The starting design was an 81-residue minibinder set against a TNase-like domain-containing protein.

Target: MKKASLAGAFFMSAIWLSSAQAFCPAPAGLASAQVQRVVDGDTLRLADGRSVRMIGLNAPELGKKGRTDEPFAVAARQRLQALVKASDGRVGLLPGREAKDRYGRTLAHVYGADGANLEAQLLAEGLGYQVAVAPNVDLFDCQQAAERSARQARLGVWRQSSVLKEDQIARSGFAVLSGRVSKVQRNRGGIWIELQHSVVLHIAPNLLGQFDTALLERLPGQRIEARGWVLDRSRKGGLQSGQARWMLPLTHPGMFQLVQ

Starting design: SKERERELKRLEDQARATIQAMLRTMFALQGTMYRIRKVQASGKDPAKLARLQAKYAALQKILAKLQKKLKKIEKKIAALQ

Modelled complex:
């Protein structure tokens, strides 16, 4: 049985096109900052005291308080350290439309001296997951292409399946999951996309304008993949009968897709 | 056999590492091309343009070597199947 060659012209052309789509060029005139240290795969500490959370990337978590590192968490930090070192410790910053998070961290896209977006670089190497949280989605398309590149090549976090079936969700936190949609309901709390087993996806009312309602209405019966920070609904007073235990807030349409 | 399975896994790991290096090189080519176009549009610095063009050519040579390496790995994998 012959399989398509990974070194052949067709594969090479495909990954070349993916790399062009994944390139997020720096805009002119970015503010420059000296990096004091790389905290983890998606967080920098600057010499001026600011902590920078890099937009569009969720790196695997380093372990804390006796817990082990998630796979590729150390590799992601090490790679970011190397990219910062290659820029002589200085990075360009493009602040997000929402420039600070609730913890006071600076939200920014980060660029190396060669004009490459460091989030897209890590995504293309499989050292994190692409995330989209409105309104900070200006680089969504090129960062999505970067992740798809890594996923197609089975790099890093994509080396083995990272996608959990929705009935395998057993804890809160970031996940990529798949399931079949059983129904879609709209109420005062927004839109609720129920999967067949234990997960519901939730679009808050203030985010509804960003979603294609006609697409959502067609979801029942279809398989989807979604990503985000899963919440355990049983911890705040228990579940009512028939409610899904796990809720995944959708923060942008790019946090889910149909599965073929 | 277990020996065949271990060798296949080793070769697959080498292939992934090679593909990762190829993607890193392709990103560097994209960045260098972008910088070349900016310097060409300004028309101000022919020495910088020459250095960037030389960098682009060197990266193309690196990519070609990585592609040859991947072909060799693919042949070894096929021979074990």
């Amino acid at each position: 049985m012959k399989k398509a060659s990974l070194a052949g012209a067709f594969f090479m052309s495909a990954i070349w096109l993916s790399s062009a789509q994944a390139f997020c060029p720096a805009p002119a005139g970015l503010a420059s900052a000296q990096v004091q240290r790389v905290v983890d795969g998606d967080t920098l500490r600057l010499a001026d005291g600011r902590s920078v959370r890099m937009i569009g990337l969720n790196a695997p978590e380093l372990g804390k308080k006796g817990r082990t590192d998630e796979p590729f968490a150390v590799a992601a930090r090490q790679r970011l350290q190397a990219l910062v070192k290659a820029s002589d410790g200085r990075v360009g910053l493009l602040p997000g439309r929402e420039a600070k998070d609730r913890y006071g961290r600076t939200l920014a896209h980060v660029y190396g001296a060669d004009g490459a977006n460091l989030e897209a670089q890590l995504l293309a190497e499989g050292l994190g997951y692409q995330v989209a949280v409105a309104p900070n989605v200006d680089l969504f398309d090129c960062q999505q292409a970067a992740e798809r590149s890594a996923r197609q090549a089975r790099l890093g976090v994509w080396r083995q399946s990272s996608v959990l079936k929705e009935d395998q969700i057993a804890r809160s936190g970031f996940a990529v999951l798949s399931g079949r949609v059983s129904k879609v309901q709209r109420n005062r709390g927004g839109i609720w996309i129920e999967l067949q087993h234990s997960v519901v996806l939730h679009i808050a009312p203030n985010l509804l304008g960003q979603f294609d309602t006609a697409l959502l209405e067609r979801l029942p019966g279809q398989r989807i993949e979604a990503r985000g920070w899963v919440l355990d609904r049983s911890r705040k007073g228990g579940l009512q009968s028939g409610q899904a235990r796990w809720m995944l807030p959708l923060t942008h349409p790019g946090m889910f897709q149909l599965v073929q | 056999s277990k020996e065949r399975e271990r060798e296949l896994k080793r070769l697959e790991d080498q292939a992934r590492a090679t593909i990762q290096a190829m993607l890193r090189t392709m990103f560097a080519l994209q960045g260098t091309m972008y910088r070349i176009r900016k310097v060409q549009a300004s028309g101000k610095d022919p020495a910088k343009l020459a250095r960037l063009q030389a960098k682009y050519a060197a990266l193309q040579k690196i990519l070609a070597k990585l592609q040859k390496k991947l072909k060799k790995i693919e042949k070894k994998i096929a021979a074990l199947q």

The binder's first helix supplied most of the interface, running from the target's Leu155 and Arg159 loop, past Ala124 and Glu125, to Trp16 and Phe23. Its second helix met the target's N-terminal residues. All structures and binding outcomes described here were predicted computationally, and none was measured.

## Design 1: R16V

The binder's Arg16, on helix 1, lay against target Arg159 and near Arg154, both also positive. With valine, predicted binding was essentially unchanged, and the start remained the current lead. Val16 still touched Arg159, but the binder shifted, gaining some contacts and losing others. Any relief of repulsion may have been offset by that rearrangement.

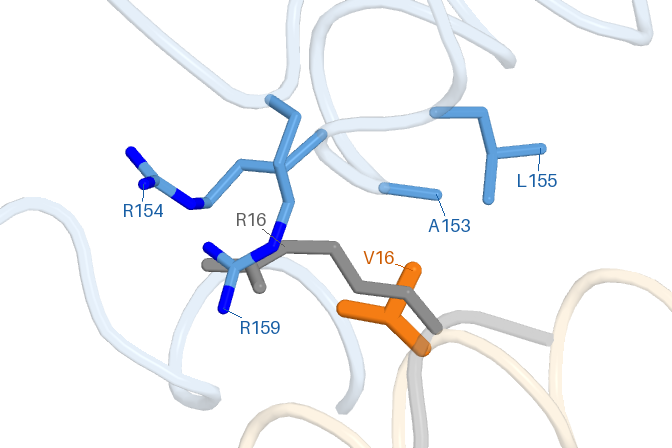
R16V beside target Arg154, Leu155 and Arg159, with the old side chain gray, the new one orange and target residues blue. The close-ups each come from a single predicted structure, whose polar contacts are dashed; only those that persist from model to model count as bonds in the text.

## Design 2: F27H

Phe27, on binder helix 1, nestled among target Ser19, Ala22, Gln121 and Ala124. Histidine greatly reduced predicted binding and was dropped. No reliable placement of the binder emerged, but a smaller, more polar ring probably suits this alanine-lined site poorly.

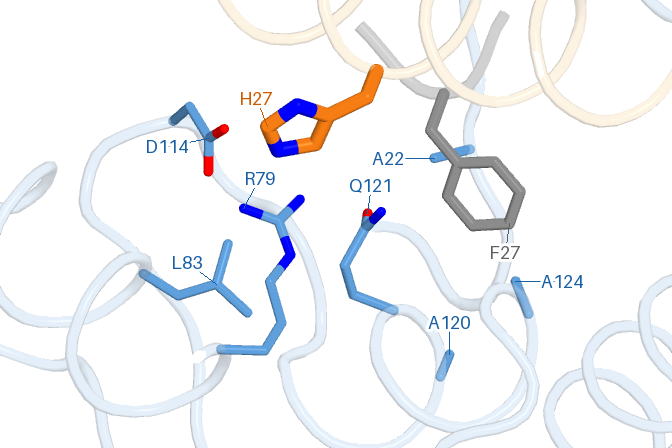
F27H with target Ala22, Ala120, Gln121 and Ala124.

## Design 3: Q20L

The binder's Gln20, on helix 1, hydrogen-bonded to the backbone of target Glu125 and touched Leu155. Leucine was predicted to stabilize the complex greatly, and this design became the current lead. Leu20 rested against both residues, while contacts elsewhere were reshuffled. Nonpolar contact with Leu155 and the carbon stem of Glu125 was apparently worth more than the hydrogen bond.

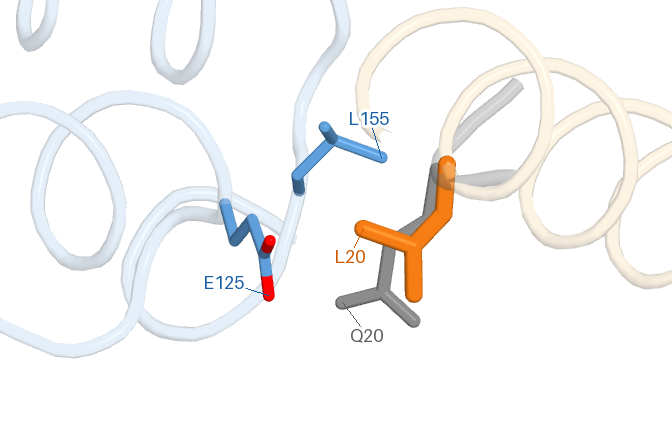
Q20L with target Glu125 and Leu155.

## Design 4: R24S

Arg24, on binder helix 1, formed a salt bridge with target Glu125 and leaned on both it and the like-charged Arg79. The serine design was far inferior by the score and was set aside. Ser24 kept no consistent contact, and the binder moved. Serine is probably too short to reach either partner.

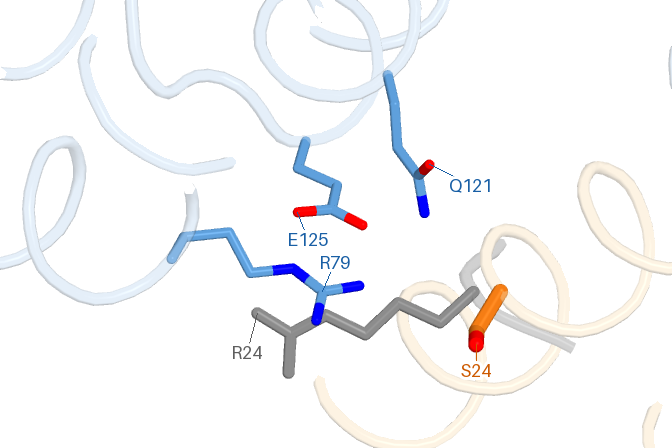
R24S with target Arg79, Gln121 and Glu125.

## Design 5: Q67L

On helix 2, the binder's Gln67 touched target Met12. Leucine left predicted binding about the same and was not kept. Leu67 met target Phe11 instead, plausibly trading one contact for another of similar value.

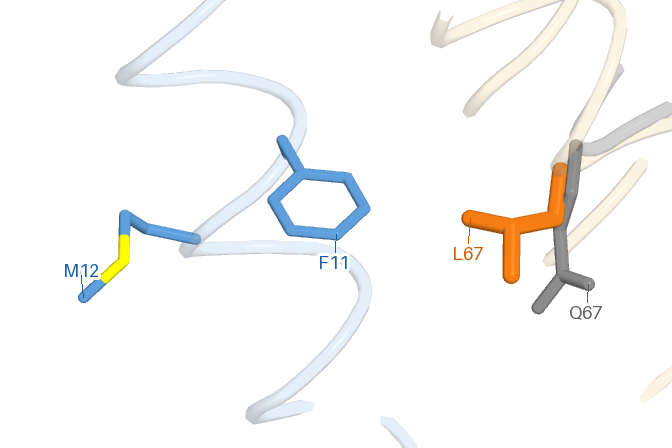
Q67L with target Phe11 and Met12.

## Design 6: L23V

The binder's Leu23, midway along helix 1, contacted target Ile15. With valine, the design was predicted to bind more tightly and became the current lead, carrying Q20L+L23V. Val23 sat against target Ala124, suggesting that a compact nonpolar side chain fits well beside that helix.

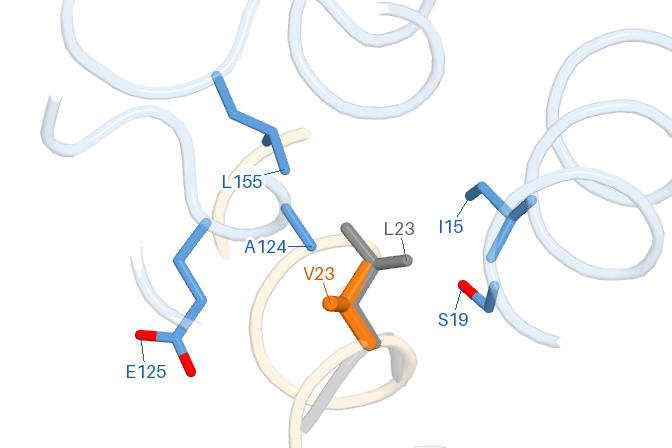
L23V with target Ile15, Ala124 and Leu155.

## Design 7: M22Y

Met22, on binder helix 1, rested on target Met12. Tyrosine made little difference to predicted binding, so methionine stayed. Tyr22 touched target Ile15, and binder Tyr34 gained contact with target Ala26. This hydrophobic stretch seems to accept either side chain.

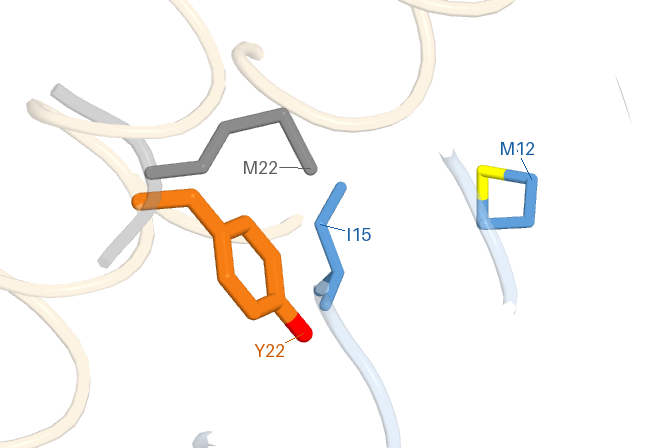
M22Y with target Met12 and Ile15.

## Design 8: V23Q

This mutation replaced the binder's Val23, which adjoined target Ala124. Glutamine was predicted to destabilize the complex, and valine was retained. Gln23 only grazed target Ala124, Ser149 and Leu155; the binder shifted, and its Leu70 lost contact with target Met12. A longer, polar side chain probably cannot settle into the space that valine occupies.

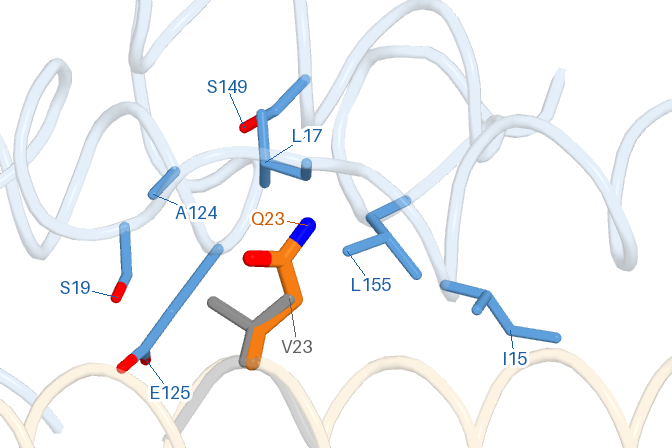
V23Q with target Ala124, Ser149 and Leu155.

## Design 9: E74L

In the current lead, Glu74 on helix 2 merely brushed target Ala9. The leucine design was comparable by the score and was not adopted. Leu74 found no lasting partner, so this position probably contributed little. Binder Met22 and Leu70 also parted from target Met12, without evident cost.

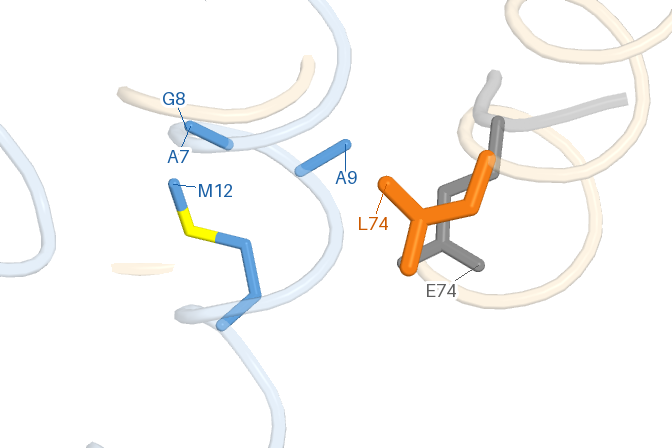
E74L with target Ala7, Gly8, Ala9 and Met12.

## Design 10: R16E

The binder's Arg16 now lay against target Leu155 and the like-charged Arg159. Reversing its charge left predicted binding effectively unchanged, and arginine stayed. Glu16 formed a salt bridge with Arg159 and a hydrogen bond to the backbone of target Gly156, but contacts with target Met12, Phe23 and Asp114 were lost elsewhere. Those losses, or the cost of stripping water from charged groups, may have cancelled the gain.

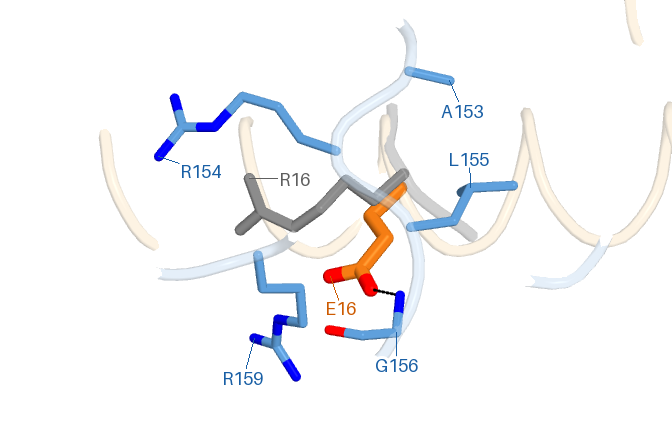
R16E with target Leu155, Gly156 and Arg159.

## Design 11: L20E

The binder's Leu20 spanned target Glu125 and Leu155. The glutamate design was predicted to bind more weakly and was discarded. Glu20 kept only Leu155, and binder Arg24 no longer nestled against Glu125. Repulsion from Glu125 may have contributed, though the earlier glutamine suggests a broader preference for a nonpolar residue here.

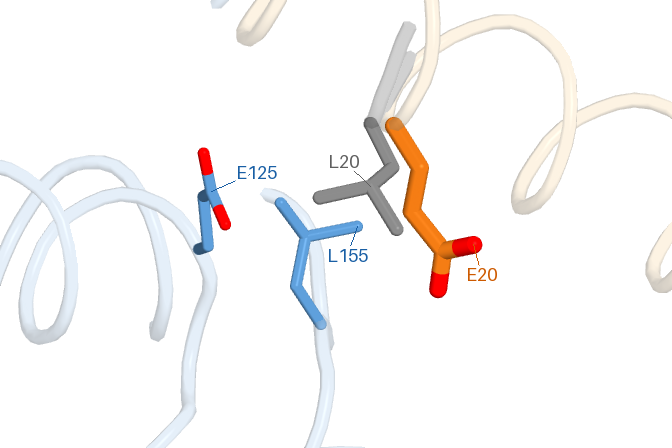
L20E with target Glu125 and Leu155.

## Design 12: R24K

The binder's Arg24 still touched target Arg79 and paired with Glu125. Predicted binding held steady with lysine, and the current lead kept arginine. Lys24 reached both residues without forming the salt bridge. Read alongside serine, this suggests that a long, perhaps positive, side chain mattered more than that particular bond.

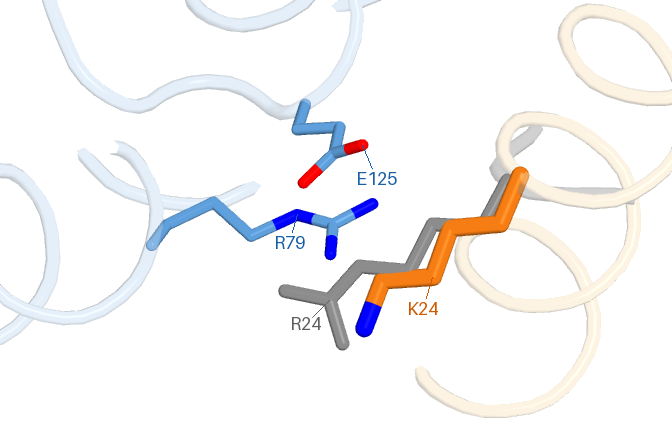
R24K with target Arg79 and Glu125.

## Design 13: Q67Y

In the current lead, Gln67 made only glancing contact with target Trp16. Tyrosine was predicted neither to stabilize nor to destabilize the complex appreciably, and was not carried forward. Like leucine before it, Tyr67 reached target Phe11, a contact that apparently added little.

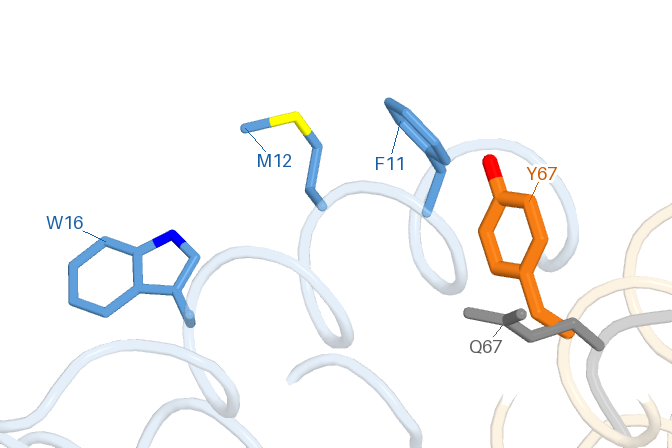
Q67Y with target Phe11, Met12 and Trp16.

## Design 14: I19R

Ile19, on binder helix 1, touched target Leu155. Arginine improved predicted binding, making this design the current lead. Arg19 lay against target Ala153 and hydrogen-bonded to its backbone. Carbonyls near a helix's end often lack partners, so this bond may explain the gain, which came even though binder Arg16 now sat near the positive target Arg154.

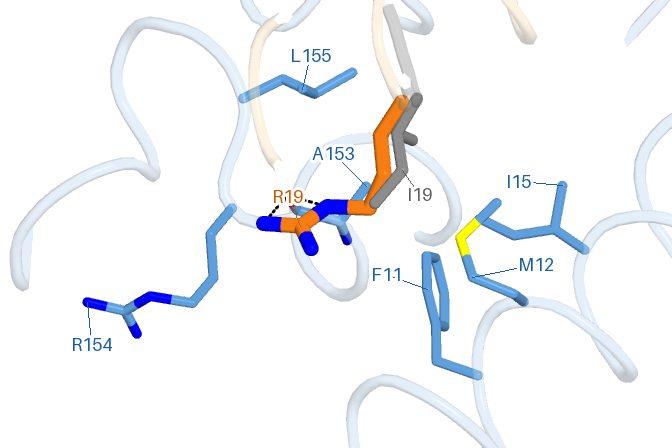
I19R with target Ala153, Arg154 and Leu155.

## The resulting design

The best design overall carried Q20L+L23V+I19R and was far superior to the start by the score.

Final design: SKERERELKRLEDQARATRLAMVRTMFALQGTMYRIRKVQASGKDPAKLARLQAKYAALQKILAKLQKKLKKIEKKIAALQ

Its interface was modelled with confidence. Helix 1 still dominated, while Leu63, Gln67 and Leu70 on helix 2 covered target Trp16 and Met12.

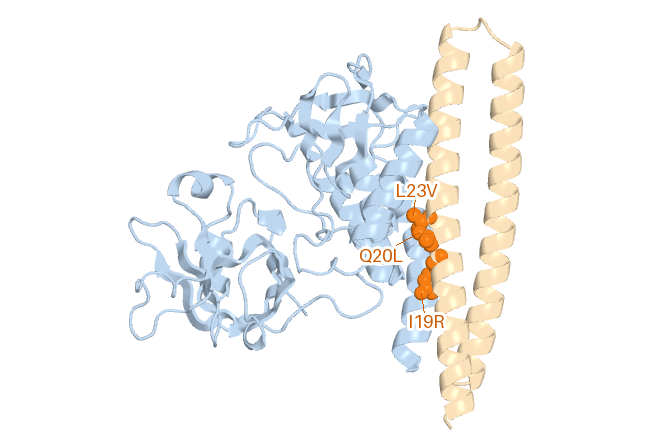
The whole final complex, with the target pale blue, the binder pale orange and the side chains changed by Q20L+L23V+I19R as orange spheres.

For this target, the predictions favor a nonpolar core on the binder's first helix: leucine at position 20 against target Glu125 and Leu155, compact valine at 23 against Ala124, and phenylalanine at 27 among Ala22, Phe23, Ala120, Gln121 and Ala124. Beside that core they favor long, positive side chains, with arginine at 19 reaching the backbone of target Ala153, and arginine or lysine at 24 reaching Glu125 and Arg79.

Binder positions 16, 22, 67 and 74 tolerated the mutations tried without benefiting, even when a new salt bridge appeared. The predictions argue against glutamine or glutamate at 20, glutamine at 23, histidine at 27 and a side chain as short as serine at 24.